# Substitutions in a minibinder against ribonuclease VapC

The target was ribonuclease VapC from Actinomycetes: MIIVIADTSGLVAALDSAHPEHLAVNEAITAAGLLVMSPLPPAELDHVATRELGREAAVSAVDDLRRWMSRGRVVLPEITQDHLGAAQSVRVRCRALDLDLAHAVNVALAVDYDTDAILTLDRRDCRAVRPLGRHKAFRVLPDDLPL

The starting design was a helical minibinder of 94 residues: GSEDLEASLDLKLDIFEEAKGNKRKYRFLTGYMMIYFKFLAESEDLKELEEFIEVAKEKLKEAEEKGLDVLAKNIEKGIKLLEKQYREVKRRNS

This is the structural model for those sequences.
């Protein structure tokens, strides 16, 4: 089973059939056995769906995400003080990258799930940041497919 | 179950009816429907897949009757995905 940390940019591209990366991101989602996401991707899904489609569609999309969670395809882990501490240490270590908190939290989650796979369109930053755990570099999806 | 799927597709009928004629909304709705059906088609339960196909065919007829051509096209693609999965599961179980 391949565990993938999903970033907001990947999920938004998956919803937009005109996005240049739409098909590639959907392939990466299909290839993942488990998608792990912080609360930011669901929150951004709600915002994008509300803006583009309206509140009813956003509610429907979040409910579908909940159904995926209930079937074991998506996990929304508890984010703790330790996660934020690890994320902040990454931001200090990699100060030149100017990483936002969301990206840094994904680096911390990758340790928890012992994975090097991140689904993101923010390729430059993700390739430049060194994982905190045992891995030496991240596999950046969809670019690094196949797994 | 099938009751949950029926309610979910009924909501999508309403969303597409409200979006009728809106090219930008159709762009996002098409992406959403693709993901939606891809996940339904991950089922390994033949009875569940049969129920999904049955409900989807009923909603396809409703979409066609309401003139919701984009939704109808998306449901048709979804049915093909579900039928493909059904055949593969059935073959593996034989």
């Amino acid at each position: 089973m391949i565990i993938v940390i999903a970033d907001t940019s990947g999920l938004v591209a998956a919803l937009d059939s005109a996005h240049p990366e739409h098909l590639a991101v959907n392939e990466a989602i299909t290839a993942a056995g488990l998608l792990v996401m912080s609360p930011l991707p669901p929150a951004e899904l709600d915002h994008v769906a509300t803006r583009e489609l309206g509140r009813e569609a956003a509610v429907s999309a979040v409910d579908d995400l909940r159904r995926w969670m209930s079937r074991g395809r998506v996990v929304l882990p508890e984010i703790t003080q330790d996660h934020l501490g690890a994320a902040q240490s990454v931001r200090v270590r990699c100060r030149a990258l100017d990483l936002d908190l969301a990206h840094a939290v994904n680096v911390a989650l990758a340790v928890d799930y012992d994975t090097d796979a991140i689904l993101t369109l923010d390729r430059r930053d993700c390739r430049a940041v060194r994982p905190l755990g045992r891995h030496k570099a991240f596999r950046v999806l969809p670019d690094d497919l196949p797994l | 179950g099938s009751e949950d799927l029926e309610a979910s597709l009924d909501l999508k009928l309403d969303i597409f009816e409200e979006a009728k004629g809106n090219k930008r909304k159709y762009r996002f709705l098409t992406g959403y429907m693709m993901i939606y059906f891809k996940f339904l088609a991950e089922s390994e339960d033949l009875k569940e897949l049969e129920e999904f196909i049955e409900v989807a065919k009923e909603k396809l007829k409703e979409a066609e009757e309401k003139g919701l051509d984009v939704l109808a096209k998306n449901i048709e693609k979804g049915i093909k995905l579900l039928e493909k999965q059904y055949r593969e599961v059935k073959r593996r179980n034989s």

The site on the target combined nonpolar residues such as L15, I29, L53 and W68 with a loop at D16 to A18, the acidic E56 and D64, and the basic R71 and R73. The binder approached it mainly with helices 1 and 2. All structures and binding effects described here were computed predictions, not experimental findings.

## Trial 1: L11Y and G31L

Following L11Y and G31L, predicted affinity fell far below that of the starting design. Binder L11 in helix 1 had rested against target S60, while G31 in helix 2 had grazed target A14, L15, S17 and H22. The variant could not be placed reliably on the target. Added bulk may have obstructed the fit, but neither substitution was tested alone.

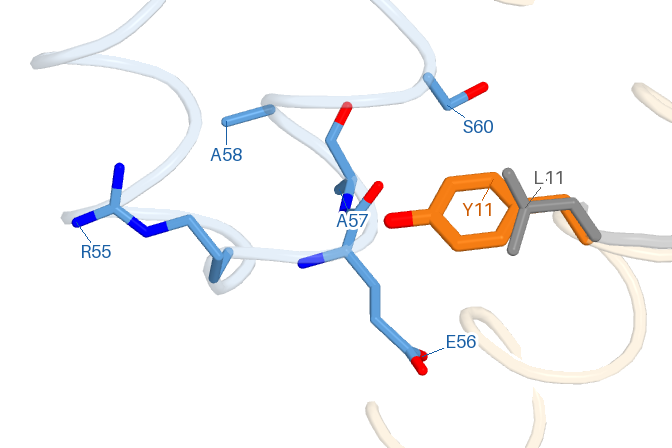
L11Y near target E56, A57 and S60, with the variant laid onto the earlier pose, the old side chain gray, the new one orange and target residues blue. Each close-up shows one of several predicted models, with close polar atoms joined by dashes; only those that persist from model to model count as bonds in the text.

## Trial 2: R27V and M34N

Here R27V and M34N, both in helix 2, lowered predicted binding. Valine kept the backbone hydrogen bonds to target S17 but lost the arginine's salt bridge to target D16. Binder M34 had packed against target H22, L23 and N26, whereas the shorter, polar asparagine only brushed H22. Either loss could have been responsible.

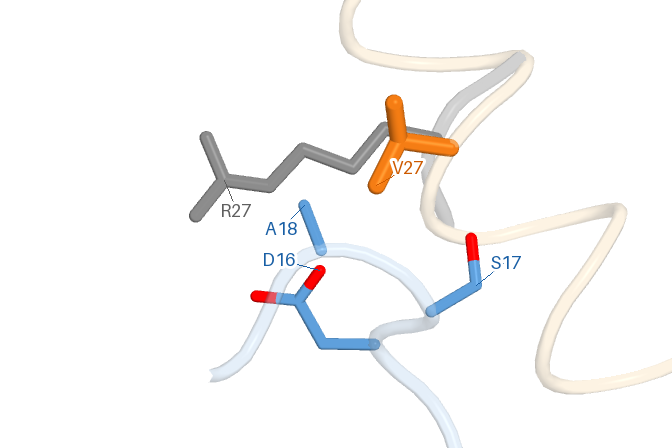
R27V beside target D16, S17 and A18.

## Trial 3: R27D

The model indicated that R27D weakened the interface relative to the starting design. The backbone still bonded to target S17, but a negative charge now lay near target D16 in place of the salt bridge. Binder R24 formed its own bridge to D16, apparently without making up the difference.

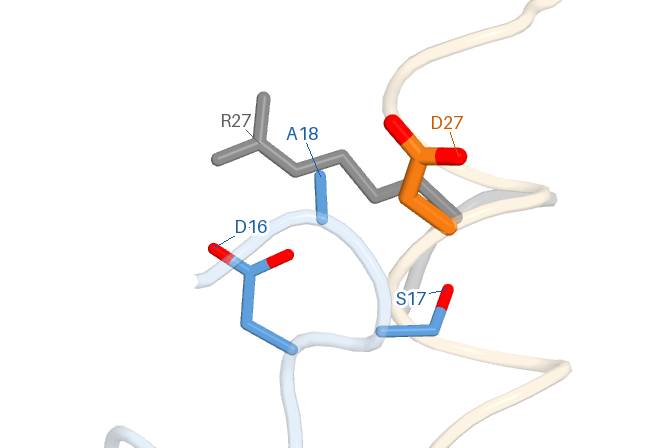
R27D beside target D16, S17 and A18.

## Trial 4: D14E and R27A

With D14E and R27A, recognition of the target was expected to deteriorate. Binder D14 in helix 1 had made no stable contact, and the longer glutamate approached the like charge of target E56. Alanine at binder position 27 lost the bridge to target D16 and the packing against A18. Loss of that bridge was shared with the valine and aspartate variants, suggesting that it mattered in the starting design.

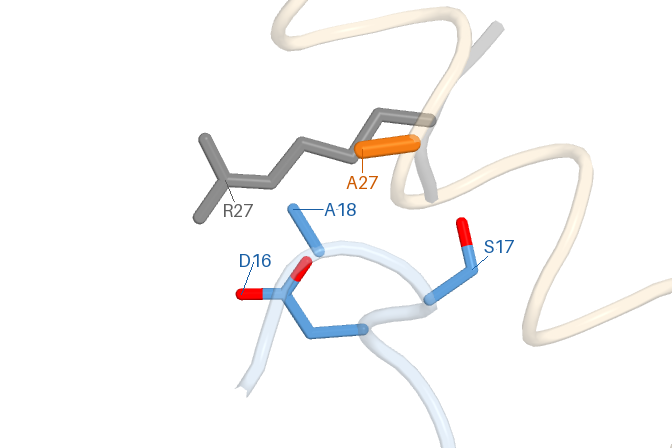
R27A beside target D16, S17 and A18.

## Trial 5: S8Y and Y32K

When the binder took on S8Y and Y32K, the computed result was little change in binding. Binder S8 in helix 1 had scarcely reached target D64 and R67; tyrosine packed against both and hydrogen-bonded to D64. In helix 2, lysine exchanged the hydrogen bonds from Y32 to target S60, A61 and D64 for a salt bridge to D64. Gains and losses may have cancelled, and the starting design was retained.

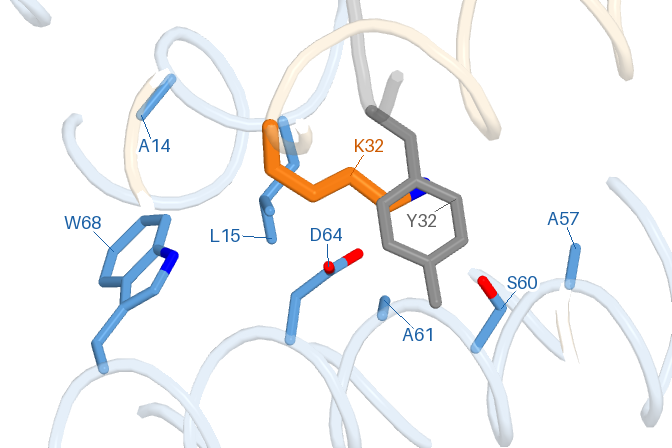
Y32K among target L15, S60, A61, D64 and W68.

## Trial 6: Y36H

The Y36H substitution was judged beneficial to predicted binding. Tyrosine in helix 2 had lain against target D64, whereas the smaller histidine lay against target R67. Binder D4 and S8 also engaged R67, and S8 hydrogen-bonded to target D64, so the benefit may have come from a resettling of the interface. This variant became the best design so far.

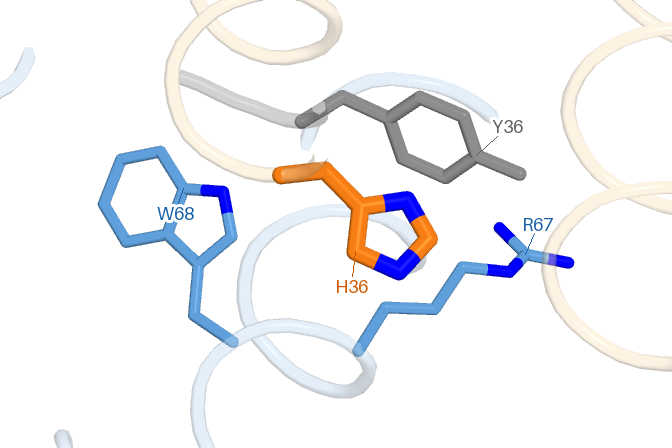
Y36H near target R67 and W68, with the old binder laid onto the new pose.

## Trial 7: E88K

Following E88K, modelled affinity stayed near that of the Y36H design. Binder position 88 in helix 4 had no lasting contact with the target in either form, which probably explained why the charge reversal was tolerated. It was not carried forward.

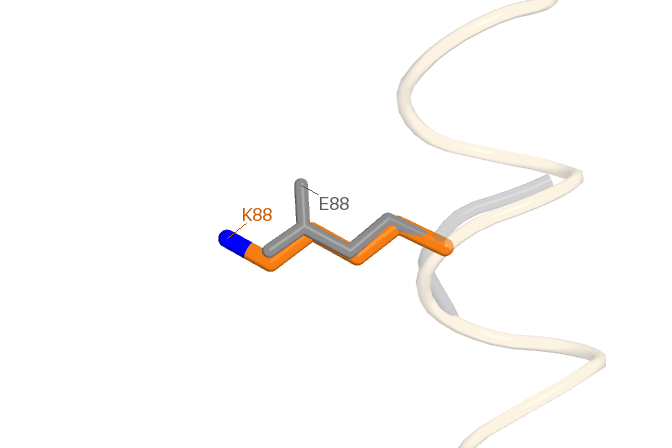
E88K, with no target residue close enough to be drawn.

## Trial 8: E42Q

Here E42Q lowered predicted binding sharply. Binder E42 in helix 2 had packed against target R73 and formed a salt bridge with it, while glutamine offered only a hydrogen bond. Since the two side chains are similar in size, the missing charge was the likely cause, although contacts of binder D4, S8 and Y32 also shifted.

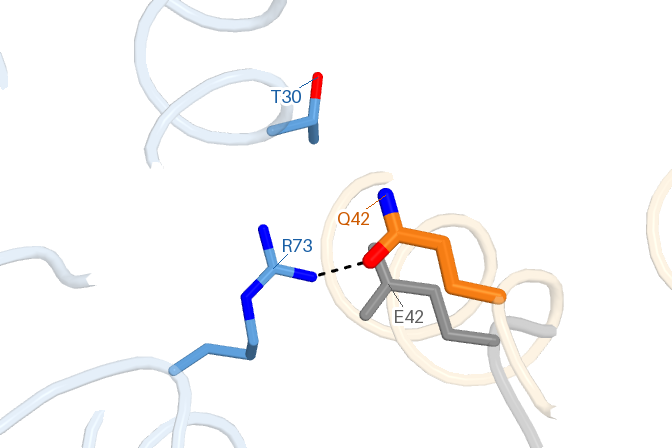
E42Q near target T30 and R73.

## Trial 9: Y32G

According to the model, Y32G strengthened the interface. In the Y36H design, binder Y32 had nestled among target A14, L15, L45, A61, D64, L65 and W68. Glycine kept only the backbone hydrogen bond to target W68, so the local contacts did not explain the gain. Removing the ring may have let the helices seat differently, as binder D4 gained a salt bridge to target R67 and binder L11 moved onto target D63. Y32G was carried forward with Y36H.

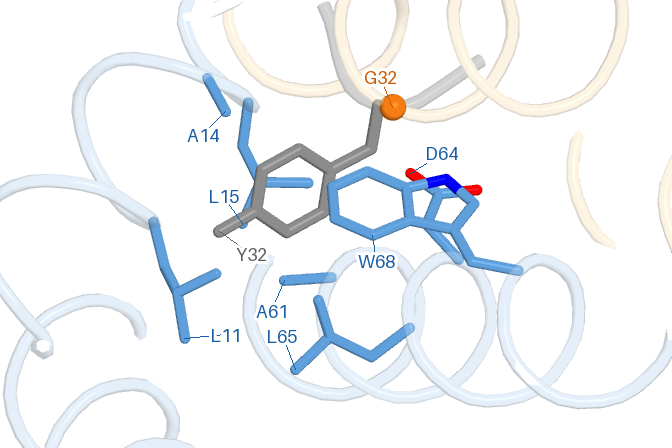
Y32G among target A14, L15, A61, D64, L65 and W68.

## Trial 10: E18K

With E18K, recognition of the target was predicted to continue essentially unaltered. Neither side chain at this helix 1 position held a stable contact. Elsewhere, binder R27 regained its bridge to target D16 and binder F39 reached target V74, while binder F28 left target A57. The substitution was not kept.

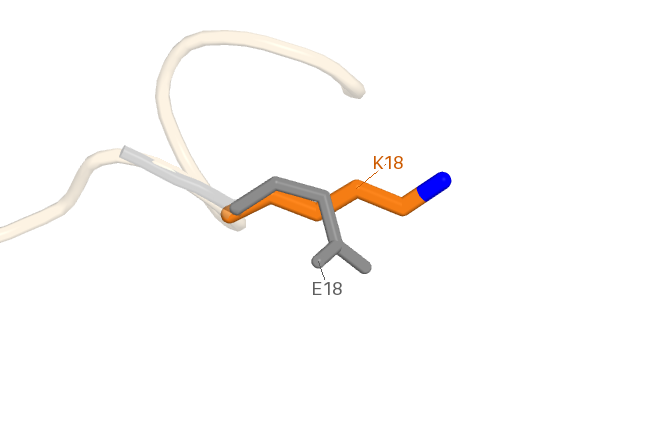
E18K, with no target residue near enough to be shown.

## Trial 11: K12A

When the binder took on K12A, the computed result was a large loss of binding. Binder K12 in helix 1 had hydrogen-bonded to target S60 and formed a salt bridge with target D64. Alanine could do neither, and binder D4, L11 and I15 lost contacts too, suggesting that the lysine anchored this helix.

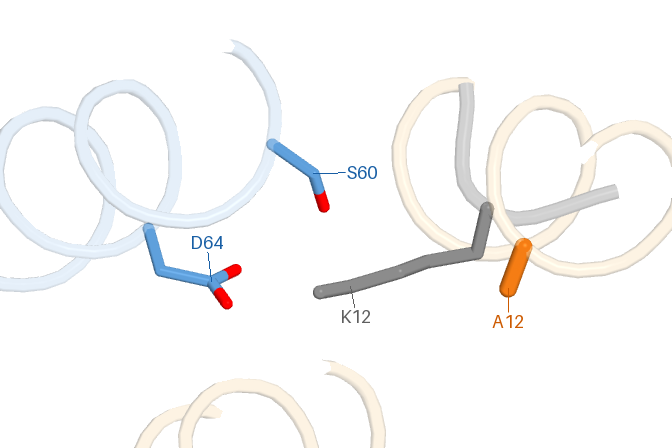
K12A opposite target S60 and D64.

## Trial 12: L11R and L29Q

The pair L11R and L29Q was judged highly detrimental to predicted binding. Binder L11 had packed against target V59 and D63, while L29 in helix 2 had only skimmed target A57, S60 and D64. No dependable bound arrangement emerged for the variant. Replacing leucines with polar residues may have disturbed the interface or the binder's own packing, but the two effects could not be separated.

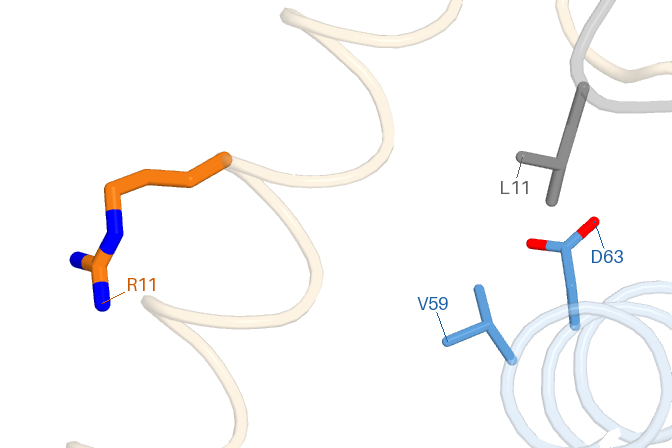
L11R near target V59 and D63, with the variant laid onto the earlier pose.

## Trial 13: R27D and H36Y

Following R27D and H36Y, predicted affinity increased over the best design so far. The restored tyrosine kept the histidine's contact with target R67 and also reached target R71. Aspartate preserved the backbone bonds to target S17 and the packing against A18, while binder R24 switched its salt bridge from target E52 to D16.

Unlike in trial 3, binder R27 had no bridge to lose, which may have made its replacement less costly. Position 36 also now lay a helical turn from glycine rather than tyrosine. Neither substitution could be credited alone, and both were carried forward with Y32G.

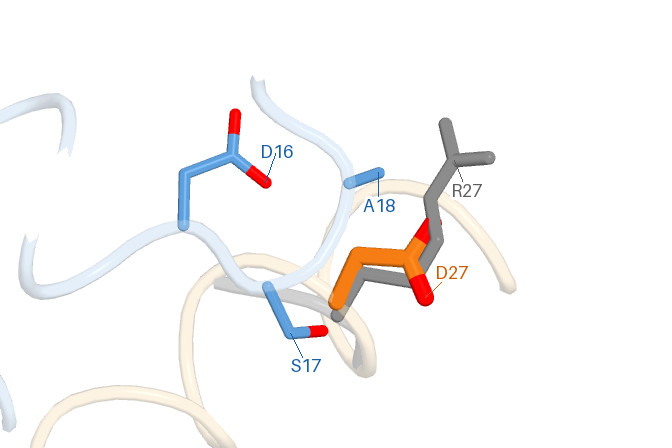
R27D alongside target D16, S17 and A18.

## Trial 14: K12G

Here K12G lowered modelled binding. Like alanine, glycine gave up the hydrogen bond to target S60 and the salt bridge to target D64. Binder L11 and I15 again lost some packing, consistent with an anchoring role for the lysine.

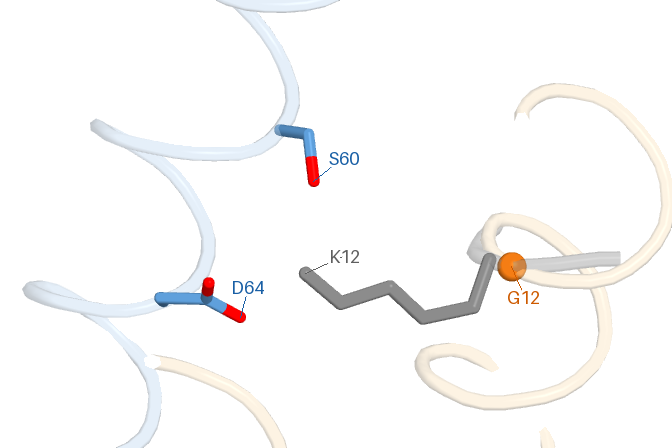
K12G opposite target S60 and D64.

## Trial 15: K12E

The model indicated that K12E greatly weakened the interface. Glutamate kept a hydrogen bond to target S60 and even formed a salt bridge with target R67, but it placed a negative charge beside target D64. Taken with the alanine and glycine variants, this implied that binder position 12 needed a positive charge facing D64.

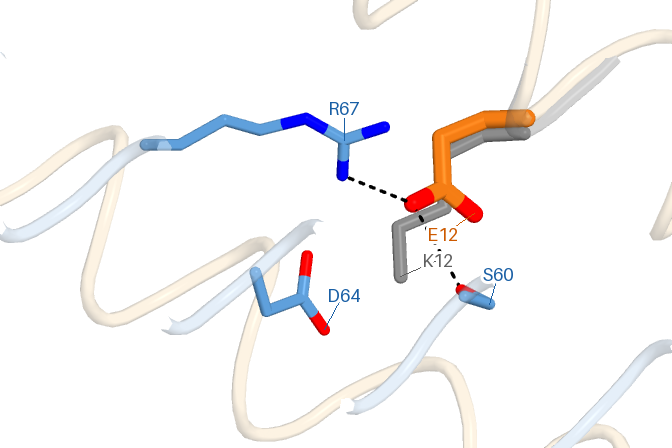
K12E near target S60, D64 and R67.

## Trial 16: G31V and K38N

With G31V and K38N, both in helix 2, recognition was expected to deteriorate. Binder G31 had formed a backbone hydrogen bond with target L15, which valine replaced with packing. Asparagine lost the hydrogen bond from binder K38 to target N26. Binder D27 also lost its backbone bonds to target S17, so valine may have pushed the helix off the loop, although its effect was not isolated. Neither substitution was kept.

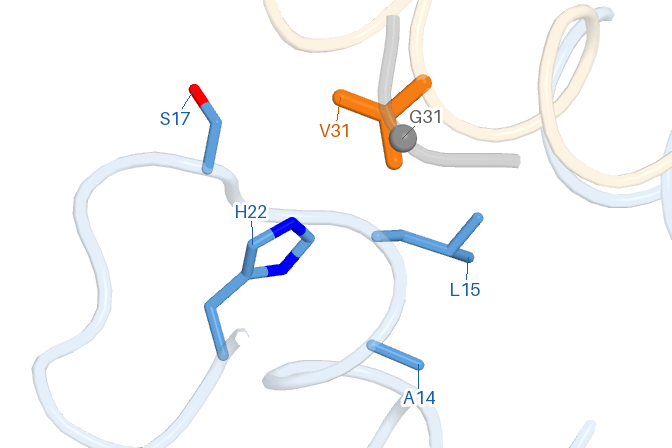
G31V near target A14, L15, S17 and H22.

## The final design and its interface

The best design overall came from trial 13: GSEDLEASLDLKLDIFEEAKGNKRKYDFLTGGMMIYFKFLAESEDLKELEEFIEVAKEKLKEAEEKGLDVLAKNIEKGIKLLEKQYREVKRRNS

It differed from the start only by R27D and Y32G, since position 36 had returned to tyrosine. Its predicted binding was nevertheless far better, and its interface was modelled with confidence.

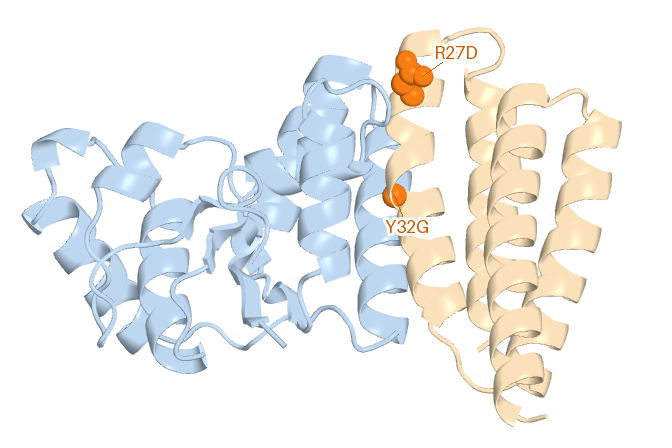
The final complex, with the target pale blue, the binder pale orange and the side chains that differ from the start as orange spheres.

The predictions favored complementary charges at two binder positions above all: lysine at 12, facing target S60 and D64, and glutamate at 42, facing target R73. Further salt bridges joined binder D4, R24 and E48 to target R67, D16 and R71, respectively. Binder F28, I35 and F39 covered the nonpolar surface around target L15, I29, L53 and W68. These further bridging and packing residues were never substituted, so their importance was inferred from contacts alone.

The favored arrangement also had glycines at binder positions 31 and 32, where the backbone bonded to target L15 and W68, a leucine at 11, and an aromatic ring at 36 against target R67. The preferred side chains at binder positions 27 and 36 appeared to depend on the rest of the design. The predictions argued against removing or reversing the charge at binder position 12 and against neutralizing 42. With less certainty, because the substitutions came in pairs, they also argued against added bulk at 31 and against tyrosine or arginine at 11.